# Shaping a minibinder against GDP-mannose pyrophosphatase

A lone tyrosine stands among the leucines and glutamates of this site on GDP-mannose pyrophosphatase, offering both a ring to pack against and a hydroxyl for hydrogen bonding. The starting design is an 82-residue helical minibinder that meets the site with its second, third and fourth helices. All structures here are models, so every change in binding is a prediction rather than a measurement.

Target sequence: MDTIRHPGAAAIVPLLEDRHVVMIRQYRHAIGEFLLEIPAGTLDKGETALECARRELVEEVGYEASKFRKIGEIVPVPGYSNERIHIFLATGLKLSRQDLNQDEVLEIELLPLSTALDMVRQREIYDAKTIAGLFLASKVLNVKG

Starting binder: GVRALMELAVRVGRRPGPAAAAEFRRLFRRLQRRLSIKDRIAIPDHYYAFFYQYRAREGRPPDAEARARLRGQAIREFMRQQ

A model of the two together, with the target as the first chain:
Amino acid sequence: MDTIRHPGAAAIVPLLEDRHVVMIRQYRHAIGEFLLEIPAGTLDKGETALECARRELVEEVGYEASKFRKIGEIVPVPGYSNERIHIFLATGLKLSRQDLNQDEVLEIELLPLSTALDMVRQREIYDAKTIAGLFLASKVLNVKG
Amino acid sequence: GVRALMELAVRVGRRPGPAAAAEFRRLFRRLQRRLSIKDRIAIPDHYYAFFYQYRAREGRPPDAEARARLRGQAIREFMRQQ
Repeated sequence: MDTIRHPGAAAIVPLLEDRHVVMIRQYRHAIGEFLLEIPAGTLDKGETALECARRELVEEVGYEASKFRKIGEIVPVPGYSNERIHIFLATGLKLSRQDLNQDEVLEIELLPLSTALDMVRQREIYDAKTIAGLFLASKVLNVKG
Repeated sequence: GVRALMELAVRVGRRPGPAAAAEFRRLFRRLQRRLSIKDRIAIPDHYYAFFYQYRAREGRPPDAEARARLRGQAIREFMRQQ
């Protein structure tokens, strides 16, 4: 039985005001197309999931967040790997002063969370961690007092 | 300033081809850095109105080239309403 050991990953649902979410379009060689995704990345050695989430948010979309809340965790491919993806909701966003990723320009998309959820239903979003993150965030945000 | 960058992004977004689409993405990233949060949100709202019209008309979502064109249209609409 061969399984791939993976250090784990963090994924971030970055929420701007008026319930807009910051997403990216990223080319995925295995699929041969651009997928609409939430920012995510692999944990570095010694890095906590939260530290990874903070770093990856800046690196991929150029935002800092004042607040991170862990909203879930998924095992995306248990038949292949022990990978776990820790999912955070990030709020209090502001543009980072760091100008990262100048040689590689990702397509950054801002859209209402409701629009993103509709795109999942319309099969225009089909990345697994992104679907999970969007619905987990929607559940947290729809709790009324 | 910001208006000149918006006008440039609109022009580049109309150009065909992957090089123009890549140039548009760089311009749009620069523009977003200079916009207030409210303006950064307003432009996508226009874009998604055009996106839904495009999808209804074409029977499929826009590709990278079409997305650049539609985002340029959204910038132009935003400018018209200011």

Mutations always belong to the binder. Each variant is built on and compared with the current lead, initially the starting design.

## Variant 1: Y48->W/A64->E

Binder Y48, in helix 3, hydrogen bonds to target E109 and rests against L111 and T115. Binder A64, in helix 4, has no lasting contact. The variant is predicted to bind more weakly and is dropped. W48 reaches target M119 and the L110 backbone, and E64 pairs with target R25, but binder R29 and R33 lose their salt bridges to target D99. That loss may outweigh the gains.

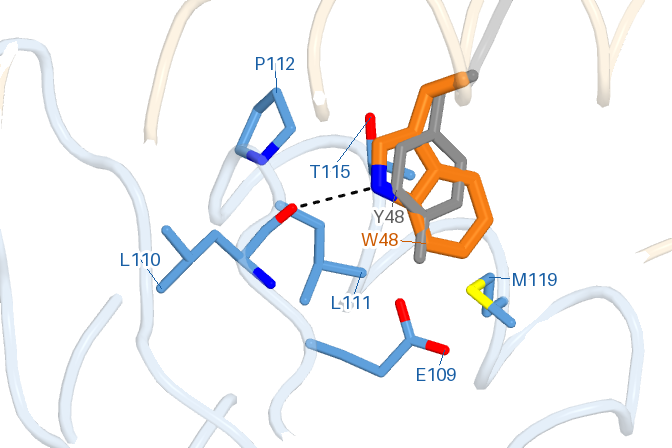
Y48->W near target E109, L110, L111, T115 and M119, with the old side chain gray, the new one orange and target residues blue. Throughout, dashed lines are the polar contacts of just the one model drawn; the description keeps to bonds found in a majority of the models.

## Variant 2: Q32->Y/Y48->V/P61->D

Alongside Y48, this variant changes two lightly engaged positions: Q32 in helix 2 grazes target L95, I108 and L110, and loop residue P61 grazes target E124. Computed binding falls sharply, with no reliable bound arrangement, and the lead stands. Valine probably cannot span the surface that tyrosine covers, although the other mutations may contribute.

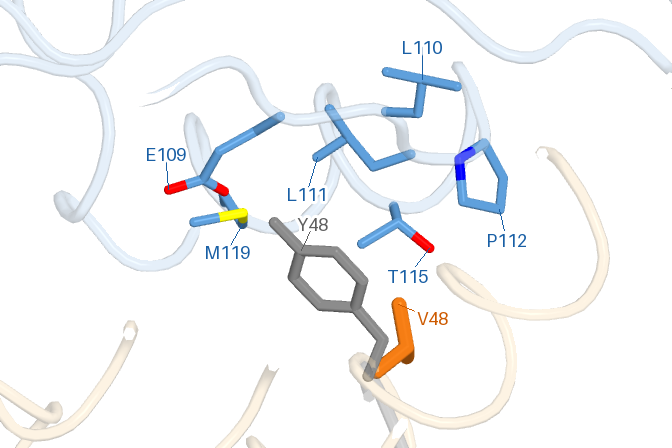
Y48->V overlaid on the earlier pose, near target E109, L111 and T115.

## Variant 3: R40->V/R67->N

R40, in helix 3, hydrogen bonds to target Y63 and lies against L95. R67, in helix 4, pairs with target E107 while sitting close to the like-charged target R25. The variant is expected to be a much weaker binder and is set aside. Its placement is uncertain, but valine cannot make the side-chain hydrogen bond, nor asparagine the salt bridge.

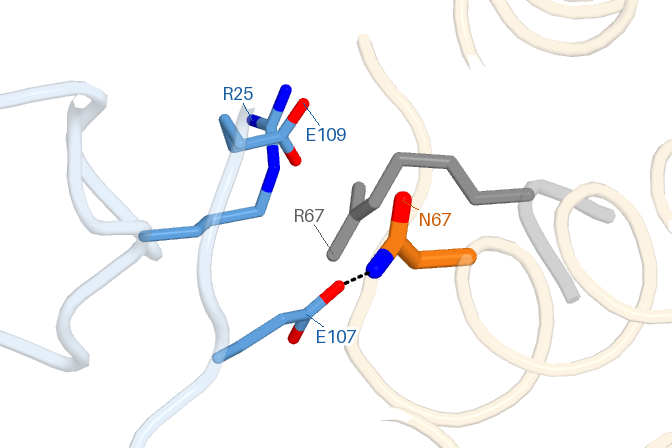
R67->N near target R25, E107 and E109.

## Variant 4: R33->H/R40->K/P61->D

R33, in helix 2, forms a salt bridge with target D99, while R40 meets target Y63 and P61 skims E124. The mutations are predicted to destabilize the complex severely and are not kept. No dependable model emerges. Histidine, short and mostly neutral, may be a poor partner for D99.

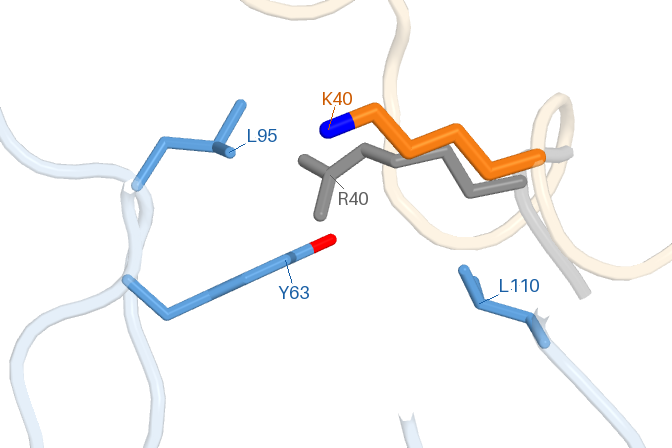
R40->K overlaid on the earlier pose, near target Y63, L95 and L110.

## Variant 5: Y48->W/Y52->L

Y48 bonds to target E109, and Y52, a helical turn away, only brushes target T115 and D118. Computed binding is essentially unchanged, so the lead remains. W48 again reaches target M119 and the L110 backbone, while L52 skims D118. The loss of binder R67's salt bridge to target E107 may offset the broader packing.

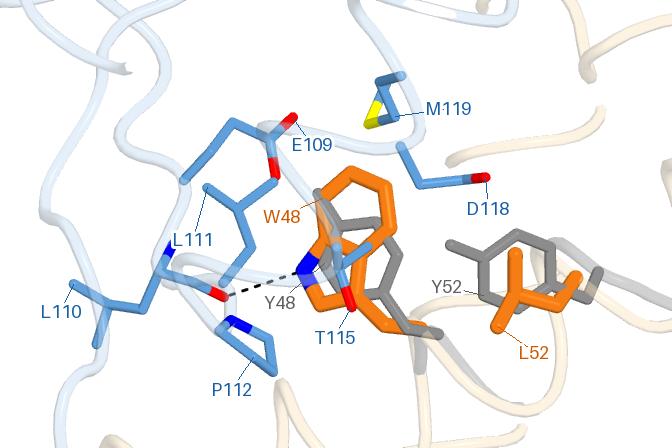
Y48->W/Y52->L near target L110, L111, T115, D118 and M119.

## Variant 6: R40->K/R71->T

R40 contacts target Y63 and L95, and R71, in helix 4, bridges target E107 and E109. This variant is predicted to bind far more weakly and is discarded. The model finds no convincing placement. Threonine removes a positive charge facing acidic residues, a plausible cost, though the effect of K40 cannot be separated from it.

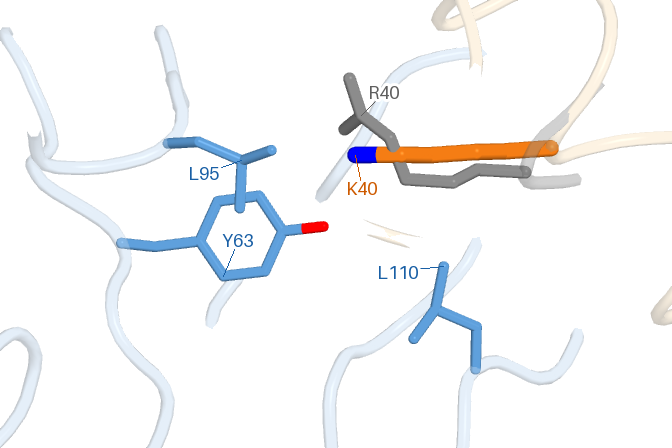
R40->K overlaid on the earlier pose, near target Y63, L95 and L110.

## Variant 7: R25->V/F51->E/Y52->D

Binder R25, in helix 2, leans on target E107. In helix 3, F51 lightly touches target M119 and E124, and Y52 brushes T115 and D118. Computed binding drops steeply, leaving the lead in place. With no trustworthy pose, repulsion is only a hypothesis: the new carboxylates would lie near target D118 and E124.

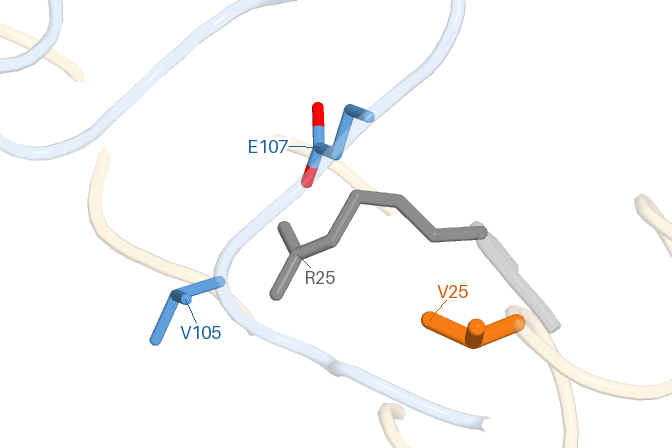
R25->V near target V105 and E107.

## Variant 8: D45->Y/F51->L

D45, in helix 3, hydrogen bonds to target H20, and F51 sits at the edge of target M119 and E124. A much weaker binder is expected, and neither mutation is retained. The complex cannot be modeled with confidence. A bulky tyrosine may not fit where the short aspartate meets the histidine.

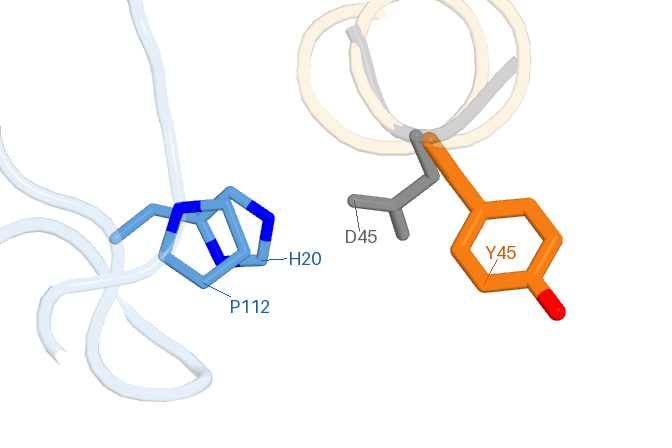
D45->Y overlaid on the earlier pose, near target H20 and P112.

## Variant 9: F51->N/R55->E

F51 grazes target E124, with which R55, further along helix 3, forms a salt bridge. The pair is predicted to destabilize the complex greatly and is dropped. No clear binding mode remains, plausibly because the charge reversal turns attraction to E124 into repulsion.

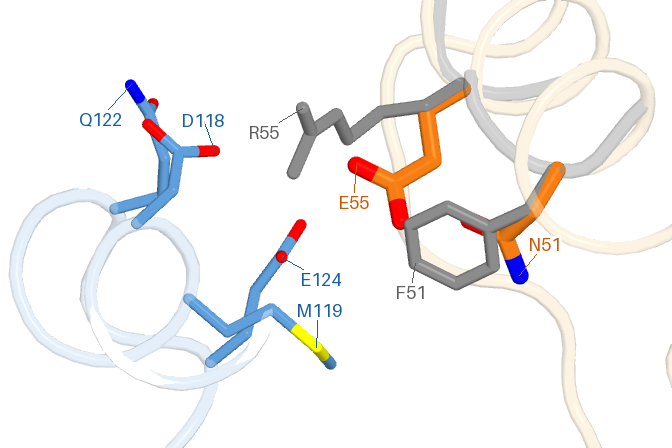
F51->N/R55->E overlaid on the earlier pose, near target D118, M119, Q122 and E124.

## Variant 10: R29->D/F51->A/R67->N

R29, in helix 2, pairs with target D99 and bonds to the N101 backbone. F51 skims target M119 and E124, and R67 pairs with E107. Computed binding goes far down, and the lead is unchanged. The pose is unresolved, but removing positive charges and setting an aspartate near target D99 probably suits this acidic surface poorly.

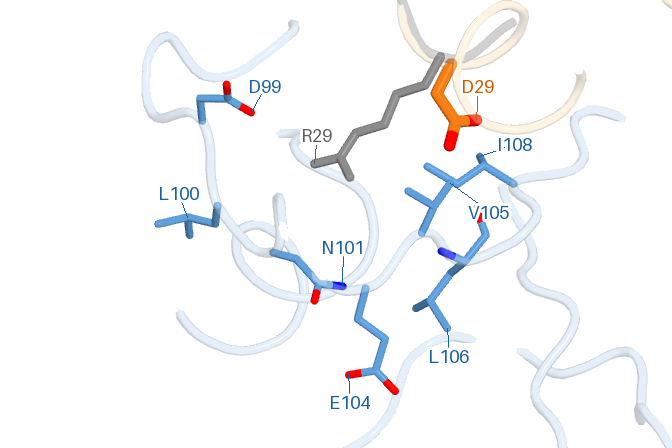
R29->D overlaid on the earlier pose, near target D99, N101 and I108.

## Variant 11: R25->N/Y48->W/F51->Y

Binder R25 rests on target E107, Y48 bonds to E109, and F51 has only glancing contact with M119 and E124. The variant is predicted to bind more tightly and becomes the current lead.

N25 makes only light contact with target E107. W48 covers target E109, L111, T115 and M119 and donates a hydrogen bond to the L110 backbone. Y51 packs against target E124 and bonds to it through the added hydroxyl. Since W48 brings no net gain in variants 1 and 5, the benefit probably depends on N25, Y51 or the combination.

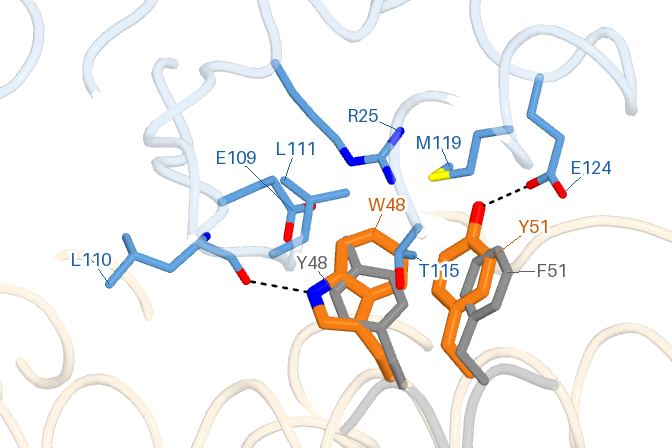
Y48->W/F51->Y near target E109, L110, L111, T115, M119 and E124.

## Variant 12: Y52->L/R71->K

In the current lead, Y52 lies against target T115, and R71 bridges target E107 and E109. Computed binding rises sharply, and this variant takes over as lead. K71 keeps those salt bridges, while L52 has no persistent contact. Binder R55 gains a salt bridge to target D118, and binder I41 reaches target L16. Removing the ring may let helix 3 settle differently, but neither mutation is tested alone.

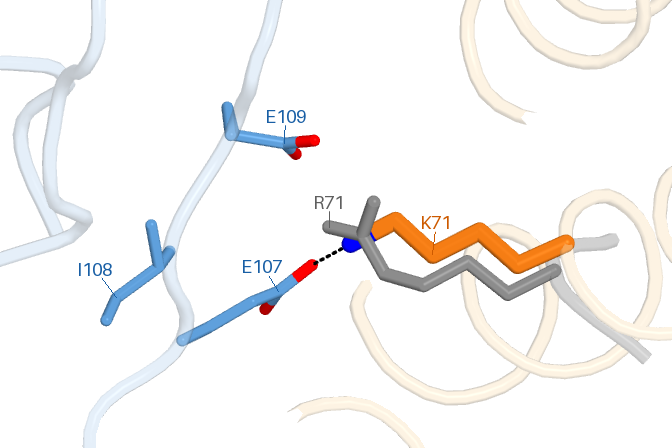
R71->K near target E107, I108 and E109.

## Variant 13: R29->K/I41->K/Y47->Q

R29 pairs with target D99 and rests on I108. In helix 3, I41 sits against target L16 and H20, and Y47 grazes E109. The variant is expected to be a far weaker binder and is not adopted. It has no credible docked structure. One possible cause is the charge that K41 brings to a hydrophobic contact.

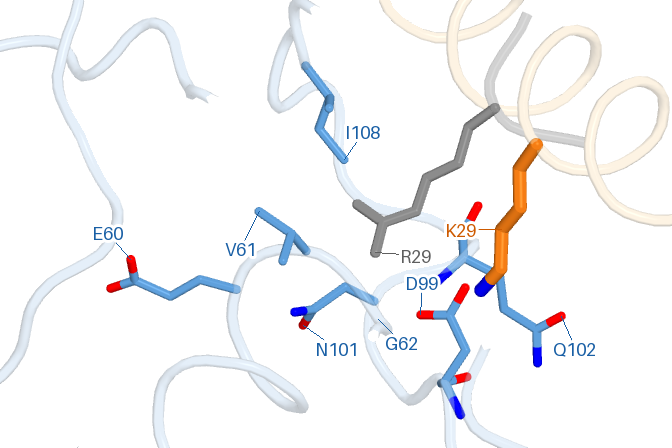
R29->K overlaid on the earlier pose, near target D99, N101 and I108.

## Variant 14: N25->R/L52->D

In the current lead's model, N25 lies against target E107, while L52 has no regular partner. Predicted binding is much weaker, so the lead holds. Binder R25 keeps the E107 contact and adds a hydrogen bond to the target V105 backbone, but binder R55 loses its bridge to target D118. D52, though not in steady contact, may repel D118 or compete for R55.

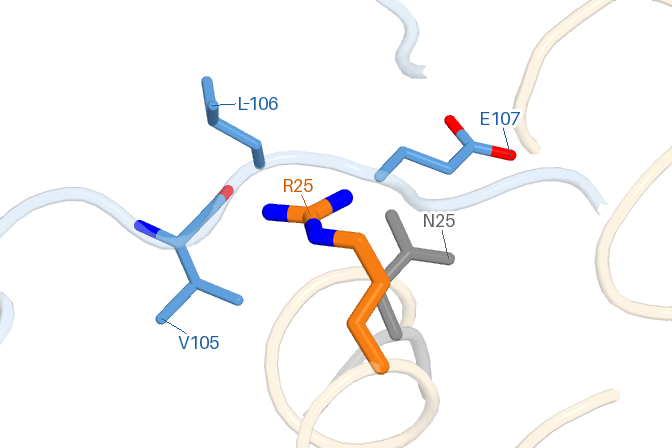
N25->R near target V105, L106 and E107.

## Variant 15: N25->R/W48->Y

N25 touches target E107, and W48 spreads over E109, L111, P112, T115 and M119 while bonding to the L110 backbone. Restoring the starting residues is predicted to destabilize the complex substantially, and the variant is dropped. Binder R25 gains bonds to target E107 and the E104 backbone. Y48 bonds to target E109 but gives up P112, M119 and the L110 backbone. The smaller ring is a plausible cause, although R25 also appears in variant 14 and may share responsibility.

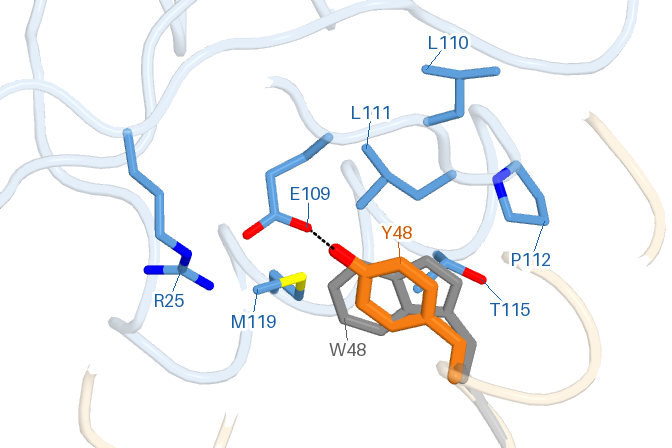
W48->Y near target E109, L110, L111, P112, T115 and M119.

## Variant 16: R40->Q/P44->A

In the current lead, R40 rests on target L95 without its earlier bond to Y63. P44, also in helix 3, lies against target L110. The mutations are predicted to stabilize the complex, and both are carried forward. Q40 hydrogen bonds to target Y63, A44 keeps the L110 contact, and binder I37 gains packing on Y63. Glutamine may fit the tyrosine more neatly, and alanine may make the helix more regular by restoring a backbone NH.

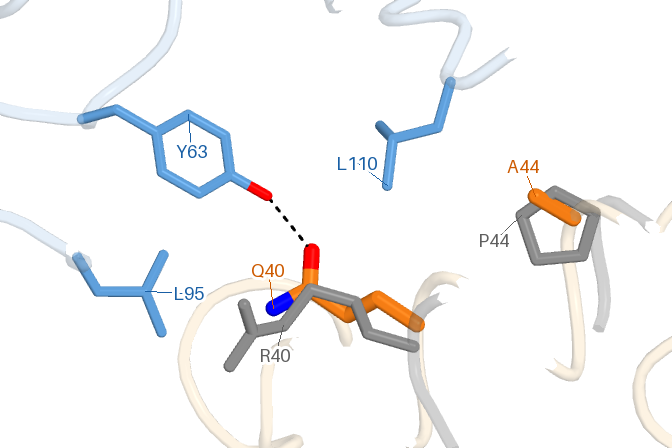
R40->Q/P44->A near target Y63, L95 and L110.

## Variant 17: I37->L/P61->A/R67->E

I37, in helix 3, nestles against target L16 and Y63. P61 now rests on target E124, and R67 pairs with E107 beside target R25. Computed binding plunges, and the lead stays. No reliable complex is modeled. Although E67 could complement target R25, repulsion from E107 may dominate, and the other mutations could disturb packing.

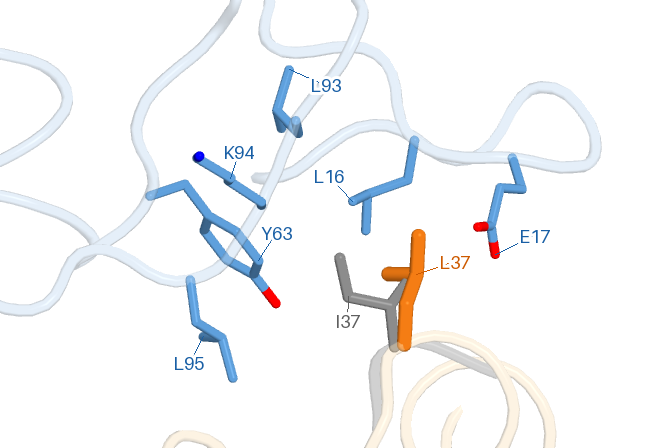
I37->L overlaid on the earlier pose, near target L16, Y63 and L95.

## Variant 18: A22->I/R67->K/K71->Y

A22, in helix 2, has no lasting target contact. R67 pairs with target E107, and K71 with E107 and E109. The variant is predicted to bind much more weakly and is set aside. I22 stays clear of the target, K67 bridges those glutamates, and Y71 only hydrogen bonds to E109. Binder Q40 also loses its bond to target Y63, and binder R33 its bond to the S96 backbone. The missing charge at position 71 is a reasonable suspect.

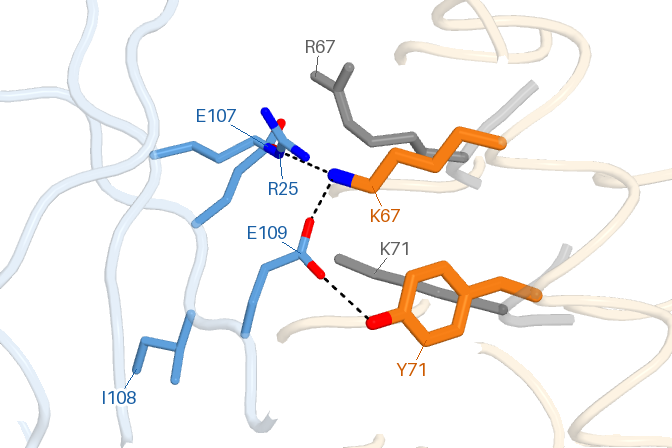
R67->K/K71->Y near target R25, E107 and E109.

## Variant 19: L5->F/Q40->R/W48->Y

L5, in helix 1, has no regular target partner. Q40 bonds to target Y63, and W48 reaches from E109 to M119. A weaker binder is expected, and the lead is retained. F5 makes no steady contact, and R40 keeps the Y63 bond while adding L95 packing. Y48 again forfeits target M119 and the L110 backbone, which may outweigh the contacts gained elsewhere.

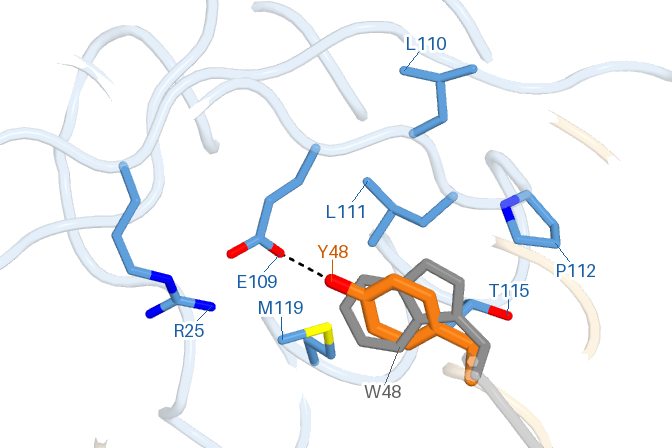
W48->Y near target E109, L110, L111, T115 and M119.

## The resulting design

Variant 16 is the best overall, carrying R25->N/R40->Q/P44->A/Y48->W/F51->Y/Y52->L/R71->K. It is predicted to bind far more tightly than the starting design, with a confidently modeled interface.

Final binder: GVRALMELAVRVGRRPGPAAAAEFNRLFRRLQRRLSIKDQIAIADHYWAFYLQYRAREGRPPDAEARARLKGQAIREFMRQQ

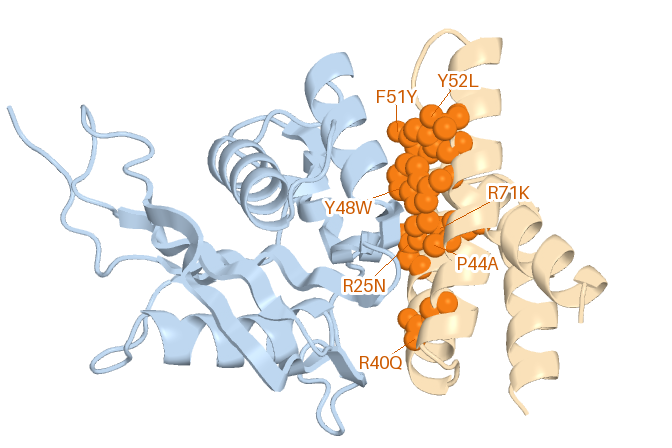
The whole final complex, with the target pale blue, the binder pale orange and side chains that differ from the start as orange spheres.

## What this target wants

The predictions favor an interface centered on binder helix 3. Tryptophan at 48 covers target L111, T115 and M119 and bonds to the L110 backbone, while tyrosine at 51 bonds to E124. Isoleucines at 37 and 41 and a small residue at 44 pack around target L16, H20, Y63 and L110. Glutamine at 40 and aspartate at 45 supply hydrogen bonds to target Y63 and H20.

Positive side chains at binder positions 55, 67 and 71 are favored opposite target D118, E124, E107 and E109. In helix 2, the best design keeps R29 against target I108 and uses Q32 and R33 to bond to the target backbone. It carries asparagine at 25 and leucine at 52, though the contacts do not fully explain these preferences.

The models argue against acidic residues at binder positions 29, 51, 52, 55, 61 and 67, a charge at 41, bulk at 45, and a smaller side chain at 48. Because every variant combines mutations, these preferences are inferences about each position in the company of the others.